# A nanobody against a Cequinquevirus protein

The target was a putative DNA replication protein from Cequinquevirus, possibly a single domain of it.

Target sequence: MNKGYYAIIPANVRYDKDLPANAKLLYGEITTLRDDNGCCWASNSYFGNLYGVSNKSVSRWIKALVDKGYITSEIVYKENTKEIIHRCIKVLGSLD

Starting nanobody, numbered sequentially along the chain: EVQLVESGGGLVQPGGSLRLSCAASGRTDDLDILGWFRQAPGQEREFVALINVATDITDYSDSAKGRFTISRDNAKNTVYLQMNSLKPEDTGVYFCAAINLGRPRKIYWGQGTQVTVSS

The two are predicted to dock like this:
């Protein structure tokens, strides 16, 4: 049985003429997949597999969203170390 | 409304293997993401692995990739984490997570199972 969930794309993102269409879809995916701290830790490979595209394509879409101020993308380190745990993507604004 | 029970933790030597299990019960038909997180003392809880229920697509943290495998049993609402080539750095409490990606989004956590990698 297919269970579905929805990606929500708010009007300001949906109608942004400077964004590629797939970046808008990725925005919706990111807003859906977040932890309790609002952090999306999924890799480019995860999104690439979902959409059937390369990691490079996903990276371009993330950069477009960052450049427009819709999301931030930060590296998370293990506390008191320089060891990288994952990337944390946060949505700017009150979607939750 | 969803309960998660982890098992399979324990003490193991470096280079060893463990298989963690997480049984979900209650209203499990709305769960979209199943995953594993871990927490060492004095550290924040960190992502280890996830599986998308609709697609079976998986993702792994850099530290887990190549050594850990997440899987699930469709019929039993159970998710597994096979951990190979264990290192002392893998020590911590491992939490099962189940996520409903609806509106509102809900995250369910298990109580955790201790994994200790020590000689």
């Amino acid at each position: 049985m297919n269970k579905g969930y929805y990606a929500i794309i708010p009007a300001n993102v949906r109608y942004d003429k400077d964004l590629p269409a797939n970046a808008k879809l990725l925005y919706g995916e990111i807003t859906t997949l977040r932890d309790d701290n609002g952090c999306c830790w999924a890799s480019n490979s995860y999104f690439g597999n979902l959409y059937g595209v390369s990691n490079k394509s996903v990276s371009r879409w993330i950069k477009a969203l960052v450049d427009k101020g819709y999301i931030t993308s930060e590296i998370v380190y293990k506390e008191n170390t320089k060891e990288i745990i994952h990337r944390c993507i946060k949505v700017l604004g009150s979607l939750d | 409304e969803v309960q998660l029970v982890e098992s399979g933790g324990g003490l193991v030597q470096p280079g060893g293997s463990l298989r963690l299990s997480c049984a979900a019960s209650g209203r499990t038909d709305d769960l979209d993401i199943l995953g594993w997180f871990r927490q060492a003392p004095g550290q924040e809880r960190e992502f280890v692995a996830l599986i998308n229920v609709a697609t079976d697509i998986t993702d792994y943290s850099d530290s887990a990739k190549g050594r850990f495998t997440i899987s699930r049993d469709n019929a039993k609402n159970t998710v597994y984490l096979q951990m190979n080539s264990l290192k002392p750095e893998d020590t911590g409490v491992y939490f099962c997570a189940a996520i409903n990606l609806g509106r509102p989004r809900k995250i369910y956590w298990g109580q955790g199972t201790q994994v200790t990698v020590s000689s």

All structures and binding effects described here were predicted by computation, and none was measured.

## The CDR2 and CDR3 contacts

The first step changed the nanobody's isoleucine 57 to valine and arginine 103 to glutamine. Ile57, in CDR2, lay against the target's helical Tyr46, Asn49 and Leu50, while Arg103, in CDR3, rested on target Ile8. The pair was predicted to diminish binding. No reliable binding mode emerged, so neither replacement could be singled out.

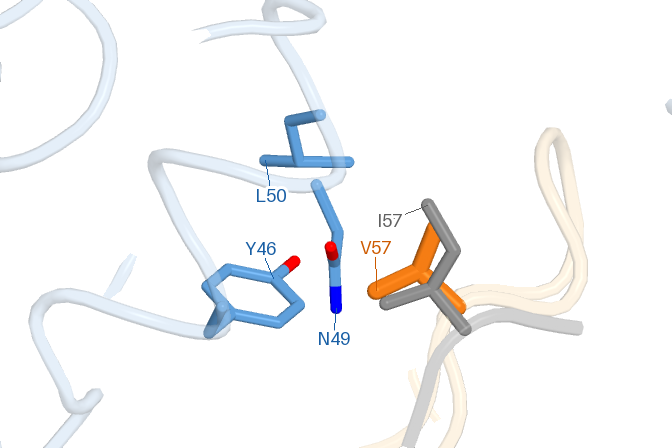
Isoleucine 57 to valine beside target Tyr46, Asn49 and Leu50, with the old side chain gray, the new one orange and target residues blue. Here and below, any dashes link polar atoms that lie close in one sampled model; a bond that most other predictions lack is treated as absent in the text.

The next step combined isoleucine 57 to leucine, aspartate 59 to arginine and leucine 101 to glycine. Besides Ile57's helix contact, Asp59 hydrogen-bonded to target Ser43 and touched Tyr46, and Leu101 leaned on target Tyr5. The predicted effect was negative. The complex was again uncertain, though arginine's reversal of the charge at 59 was one plausible cause.

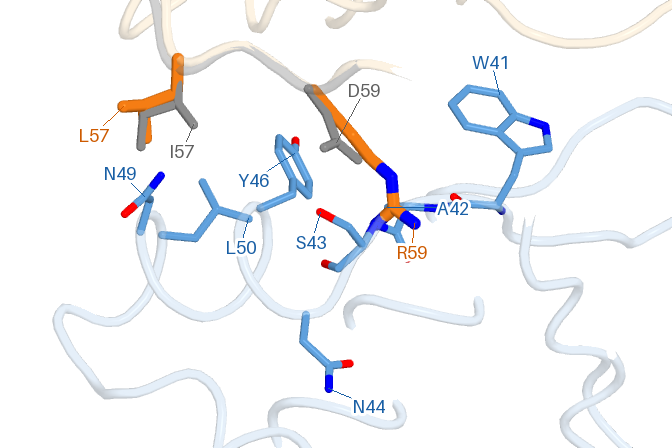
Aspartate 59 to arginine and isoleucine 57 to leucine, laid onto the earlier pose near target Ser43, Tyr46 and Leu50.

Arginine 105 to methionine altered a CDR3 residue that lay along target Arg34 and hydrogen-bonded to the backbone of Arg34 and Asp35. This was predicted to be strongly deleterious. The nanobody had no dependable placement, probably because methionine cannot donate hydrogen bonds as arginine does.

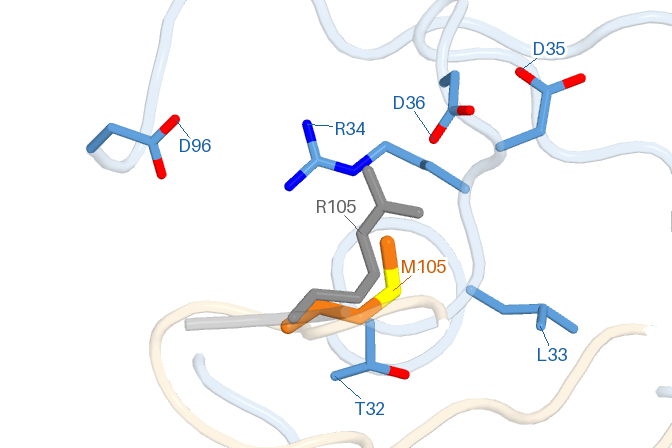
Arginine 105 to methionine near target Arg34 and Asp35.

Threonine 58 to tyrosine came with isoleucine 107 to histidine. Thr58 only grazed target Tyr46, and Ile107 sat against target Asp35. Together they were predicted to be neutral and were not kept. His107 added packing and a hydrogen bond with target Asp36, Tyr58 stayed peripheral, and the nanobody's Gln43 lost its bond to target Glu79, so gains and losses may have cancelled.

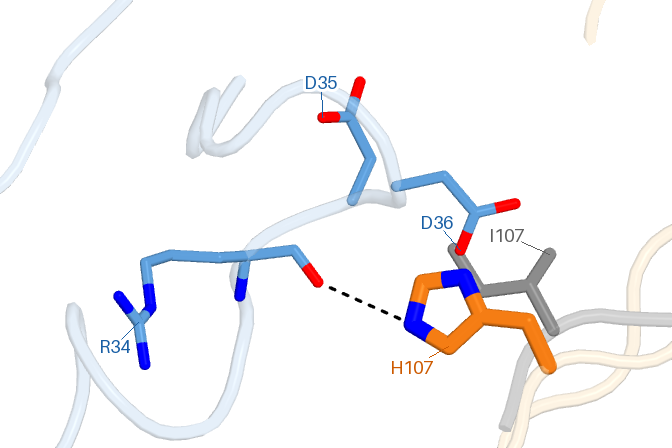
Isoleucine 107 to histidine beside target Asp35 and Asp36.

Alanine 54 to glutamate, in CDR2, replaced a residue with no lasting target contact. It was predicted to diminish binding. The variant could not be placed with confidence, and the contacts offered no explanation.

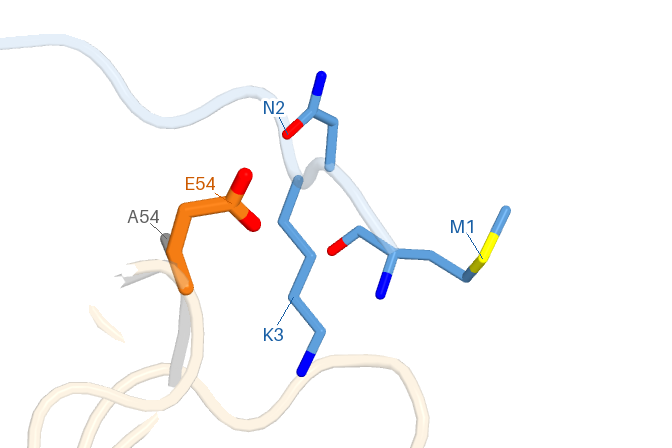
Alanine 54 to glutamate near target Met1, Asn2 and Lys3.

## The hydrophobic center and its CDR1 edge

Isoleucine 33 to glycine and leucine 50 to valine were tried together. Ile33, in CDR1, met target Leu33, and Leu50, in CDR2, met target Trp41 and Tyr46. The predicted effect was negative. No convincing complex formed in the model, perhaps because the smaller residues left this nonpolar patch underfilled.

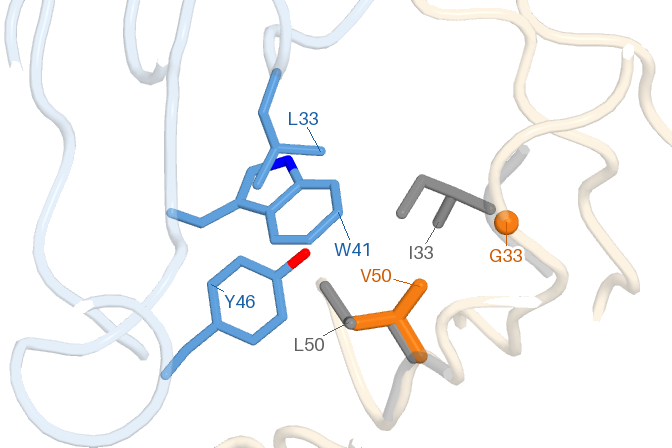
Leucine 50 to valine and isoleucine 33 to glycine, laid onto the earlier pose near target Leu33, Trp41 and Tyr46.

Leucine 50 to methionine, at the same Trp41 and Tyr46 contact, was paired with leucine 101 to threonine, beside target Tyr5. The pair was predicted to boost binding and became the best design so far. Met50 packed against target Leu33 and Tyr46. Thr101 kept Tyr5, reached target Thr32 and hydrogen-bonded to the backbone of target Tyr6. Methionine's flexible reach and threonine's hydroxyl could each have helped.

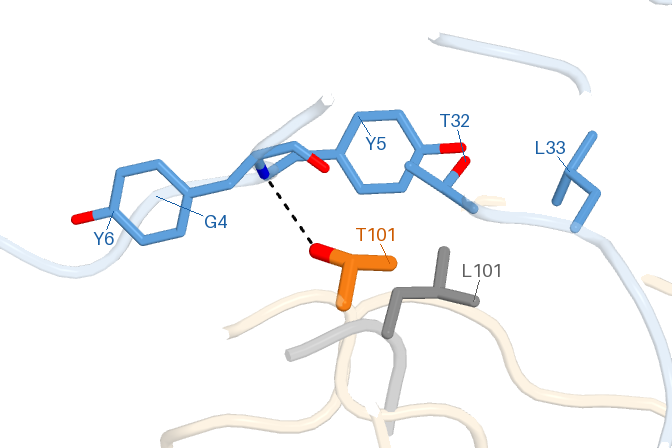
Leucine 101 to threonine among target Tyr5, Tyr6 and Thr32.

On that background, aspartate 30 to asparagine removed a CDR1 charge that brushed target Lys3. The prediction was neutral, and Asp30 stayed. Asn30 made no persistent contact, suggesting that this charge contributed little.

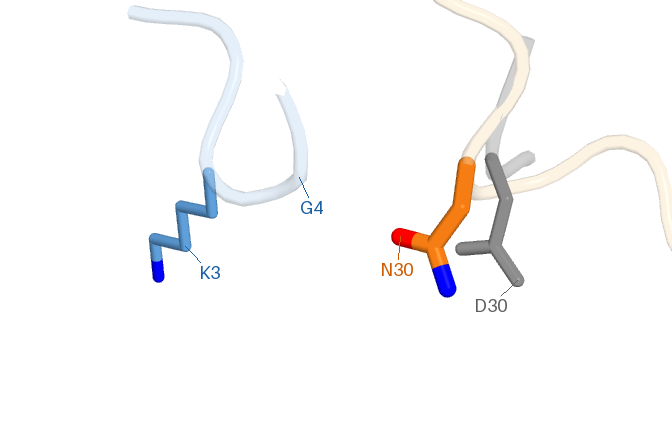
Aspartate 30 to asparagine near target Lys3 and Gly4.

The following step made aspartate 29 to glutamate and, in CDR3, isoleucine 99 to valine. The old residues only skimmed target Lys3 and Thr32, respectively. This was predicted to be deleterious. Glu29 had no steady partner, Val99 remained marginal, and the nanobody's Arg105 stopped packing against target Arg34, possibly reflecting a shift in CDR3.

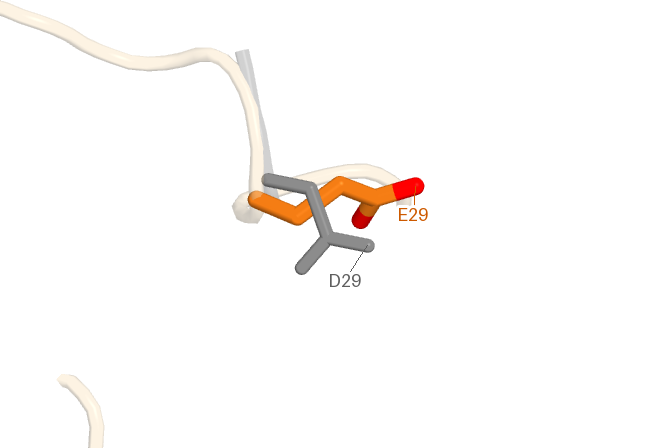
Aspartate 29 to glutamate, with no target residue close enough to draw.

## The polar CDR2 contacts and the CDR3 loop

Asparagine 52 to isoleucine accompanied aspartate 59 to serine. Asn52 hydrogen-bonded to target Tyr46, and Asp59 to both the side chain and backbone of target Ser43. The predicted effect was strongly negative. The binding mode became uncertain, plausibly because isoleucine has no polar group and serine lacks aspartate's reach and charge.

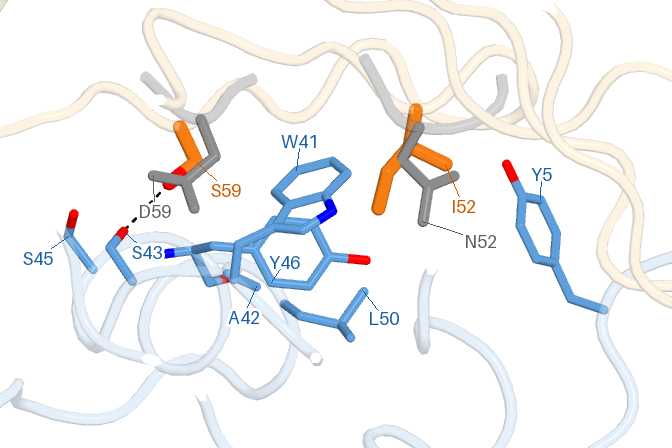
Aspartate 59 to serine and asparagine 52 to isoleucine near target Ser43 and Tyr46.

Isoleucine 107 to leucine changed a residue that by then had only glancing contact with target Asp35 and Asp36. It was predicted to be beneficial and was carried forward. Leu107 settled against both aspartates, presumably because moving the branch point outward fitted that loop more closely.

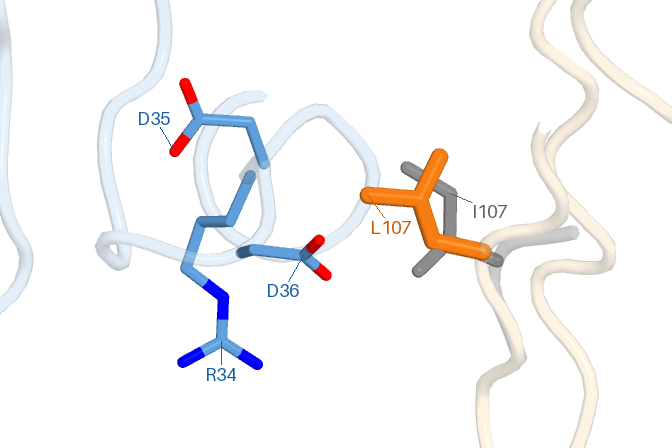
Isoleucine 107 to leucine beside target Asp35 and Asp36.

Three adjacent CDR3 replacements followed: glycine 102 to arginine, arginine 103 to tyrosine and proline 104 to glycine. Gly102 was just within reach of target Tyr6, Arg103 contacted target Ile8, and Pro104 had no regular partner. The set was predicted to boost binding greatly and became the best design so far.

Arg102 packed against Tyr6, while Tyr103 and Gly104 made no steady contact. The nanobody's Ile99 gained target Thr32 and Trp41, and its framework Glu44 bonded to target Asn37, although Thr101 and Leu107 lost some packing. Moving the glycine and removing the proline may have reseated the loop, but no replacement was tested alone.

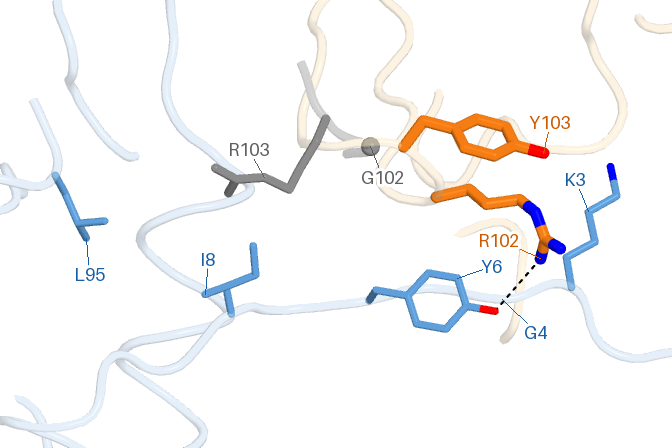
Glycine 102 to arginine and arginine 103 to tyrosine near target Tyr6 and Ile8.

Next came aspartate 29 to glutamate, threonine 101 to valine and arginine 105 to tyrosine. Asp29 grazed target Lys3, Thr101 bonded to the target's Tyr6 backbone, and Arg105 bonded to the backbone of target Thr32 and Arg34, despite Arg34's like charge. The combination was predicted to diminish binding sharply. Glu29 stayed peripheral, Val101 lost the Tyr6 bond, Tyr105 kept the bond to Arg34 but not Thr32, and Ile99 lost its packing. The missing backbone bonds were likely contributors.

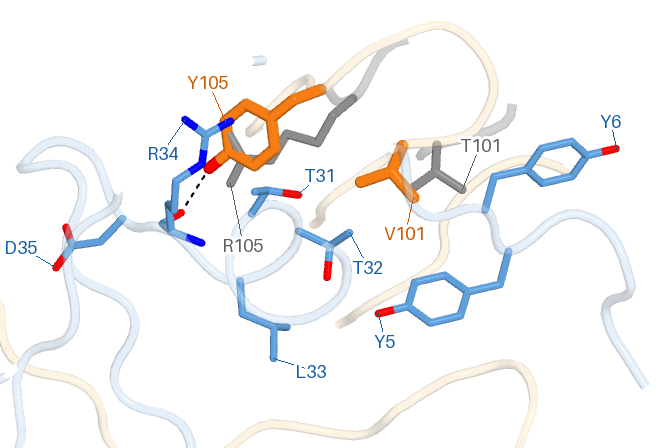
Arginine 105 to tyrosine and threonine 101 to valine near target Tyr5, Tyr6, Thr32 and Arg34.

Leucine 107 to tyrosine enlarged the side chain resting on target Asp35. The predicted effect was negative. Tyr107 touched target Arg34 as well, but Ile99 left target Thr32 and Trp41, and Glu44 lost its bond to Asn37. The large ring may have nudged the nanobody out of position.

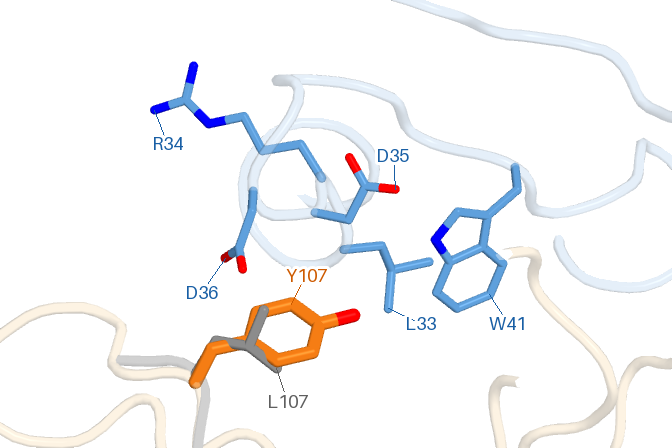
Leucine 107 to tyrosine near target Arg34, Asp35 and Trp41.

## The base of CDR3 and neighboring loops

Isoleucine 99 to lysine put a charge where the nanobody packed against target Thr32, Leu33 and Trp41. This was predicted to be highly deleterious. Lys99 hydrogen-bonded to the backbone of target Thr32 and Arg34 instead, and Arg105's bond shifted from Thr32 to Thr31. The new polar contacts apparently could not repay the lost hydrophobic packing.

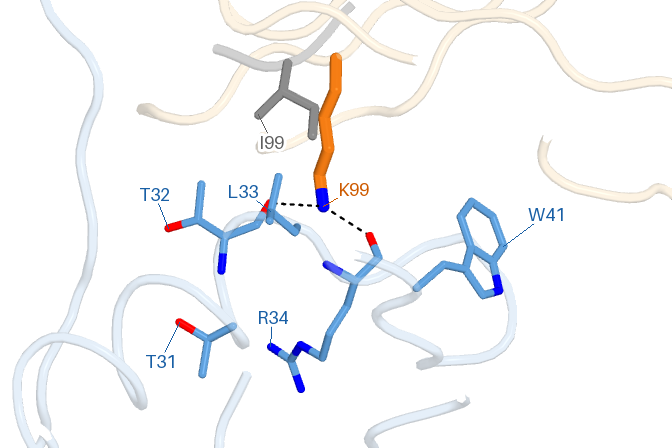
Isoleucine 99 to lysine among target Thr32, Leu33, Arg34 and Trp41.

Threonine 55 to alanine trimmed a CDR2 residue in faint contact with target Leu50. It was predicted to diminish binding. Ala55 made the same faint contact, while Ile99 lost target Leu33 and Trp41, a distant change that the local contacts did not explain.

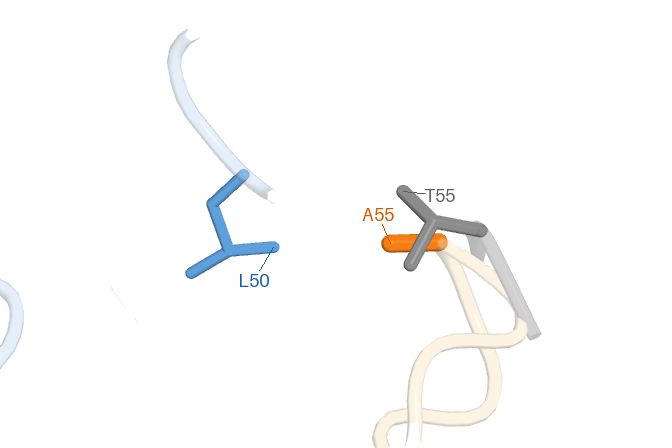
Threonine 55 to alanine beside target Leu50.

Valine 53 to isoleucine was combined with isoleucine 99 to proline. Val53 brushed target Lys3, and Ile99 filled the Thr32, Leu33 and Trp41 patch. A large negative effect was predicted. Ile53 found no stable contact, Pro99 scarcely reached Thr32, and Thr101 lost its bond to target Tyr6. Proline may have both vacated the patch and distorted CDR3.

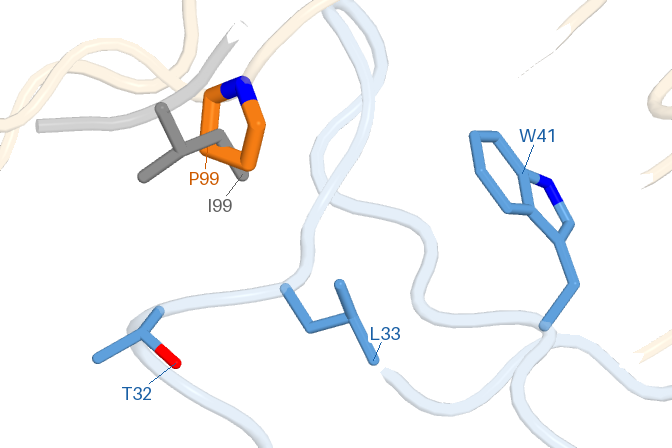
Isoleucine 99 to proline near target Thr32, Leu33 and Trp41.

Aspartate 59 to leucine and arginine 102 to glutamine replaced the nanobody's partners for target Ser43 and Tyr6, respectively. The pair was predicted to be strongly deleterious. No trustworthy pose remained. Leucine's side chain cannot hydrogen-bond to Ser43, although the shorter Gln102 may have shared responsibility.

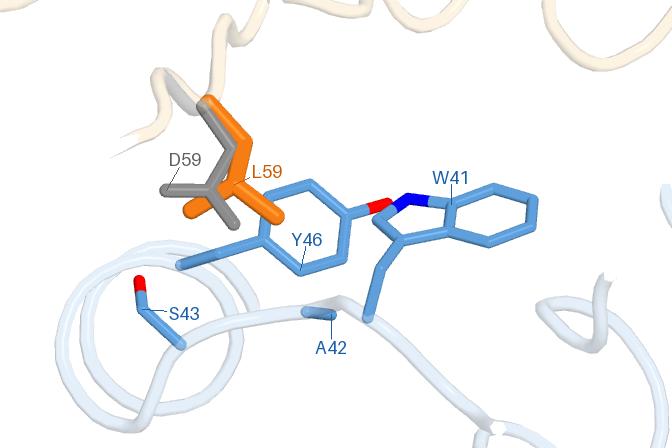
Aspartate 59 to leucine, laid onto the earlier pose near target Ser43 and Tyr46.

## What the target wants from a binder

The best design overall carried Met50, Thr101, Arg102, Tyr103, Gly104 and Leu107. Its interface was modelled confidently, and it was predicted to bind far better than the starting nanobody.

Final sequence: EVQLVESGGGLVQPGGSLRLSCAASGRTDDLDILGWFRQAPGQEREFVAMINVATDITDYSDSAKGRFTISRDNAKNTVYLQMNSLKPEDTGVYFCAAINTRYGRKLYWGQGTQVTVSS

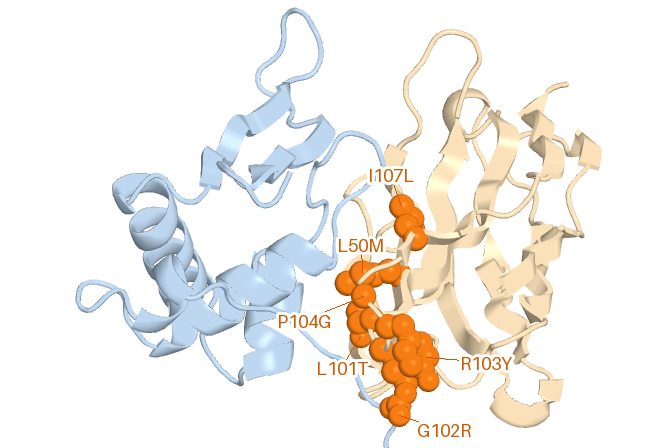
The whole final complex, with the target pale blue, the binder pale orange and side chains that differ from the start as orange spheres.

The predictions favored hydrophobic cover for the target's Leu33, Trp41 and Tyr46, supplied by the nanobody's Ile33, Phe37, Phe47, Met50 and Ile99, with Ile57 on the adjoining helix. Around that center they favored well-placed hydrogen bonds: Asn52 to target Tyr46, Asp59 to Ser43, Thr101 to the Tyr6 backbone, and Arg105 to the backbone of Thr32 and Arg34. The preferred CDR3 also set Arg102 against target Tyr6 and a medium-sized leucine at 107 against Asp35.

Single replacements argued against lysine at 99, methionine at 105, tyrosine at 107, glutamate at 54 and alanine at 55. Shrinking the central hydrophobic residues or replacing Asp59 was also disfavored, though only in combinations. Above all, the predictions favored keeping the hydrophobic center packed, even over adding new contacts at its rim.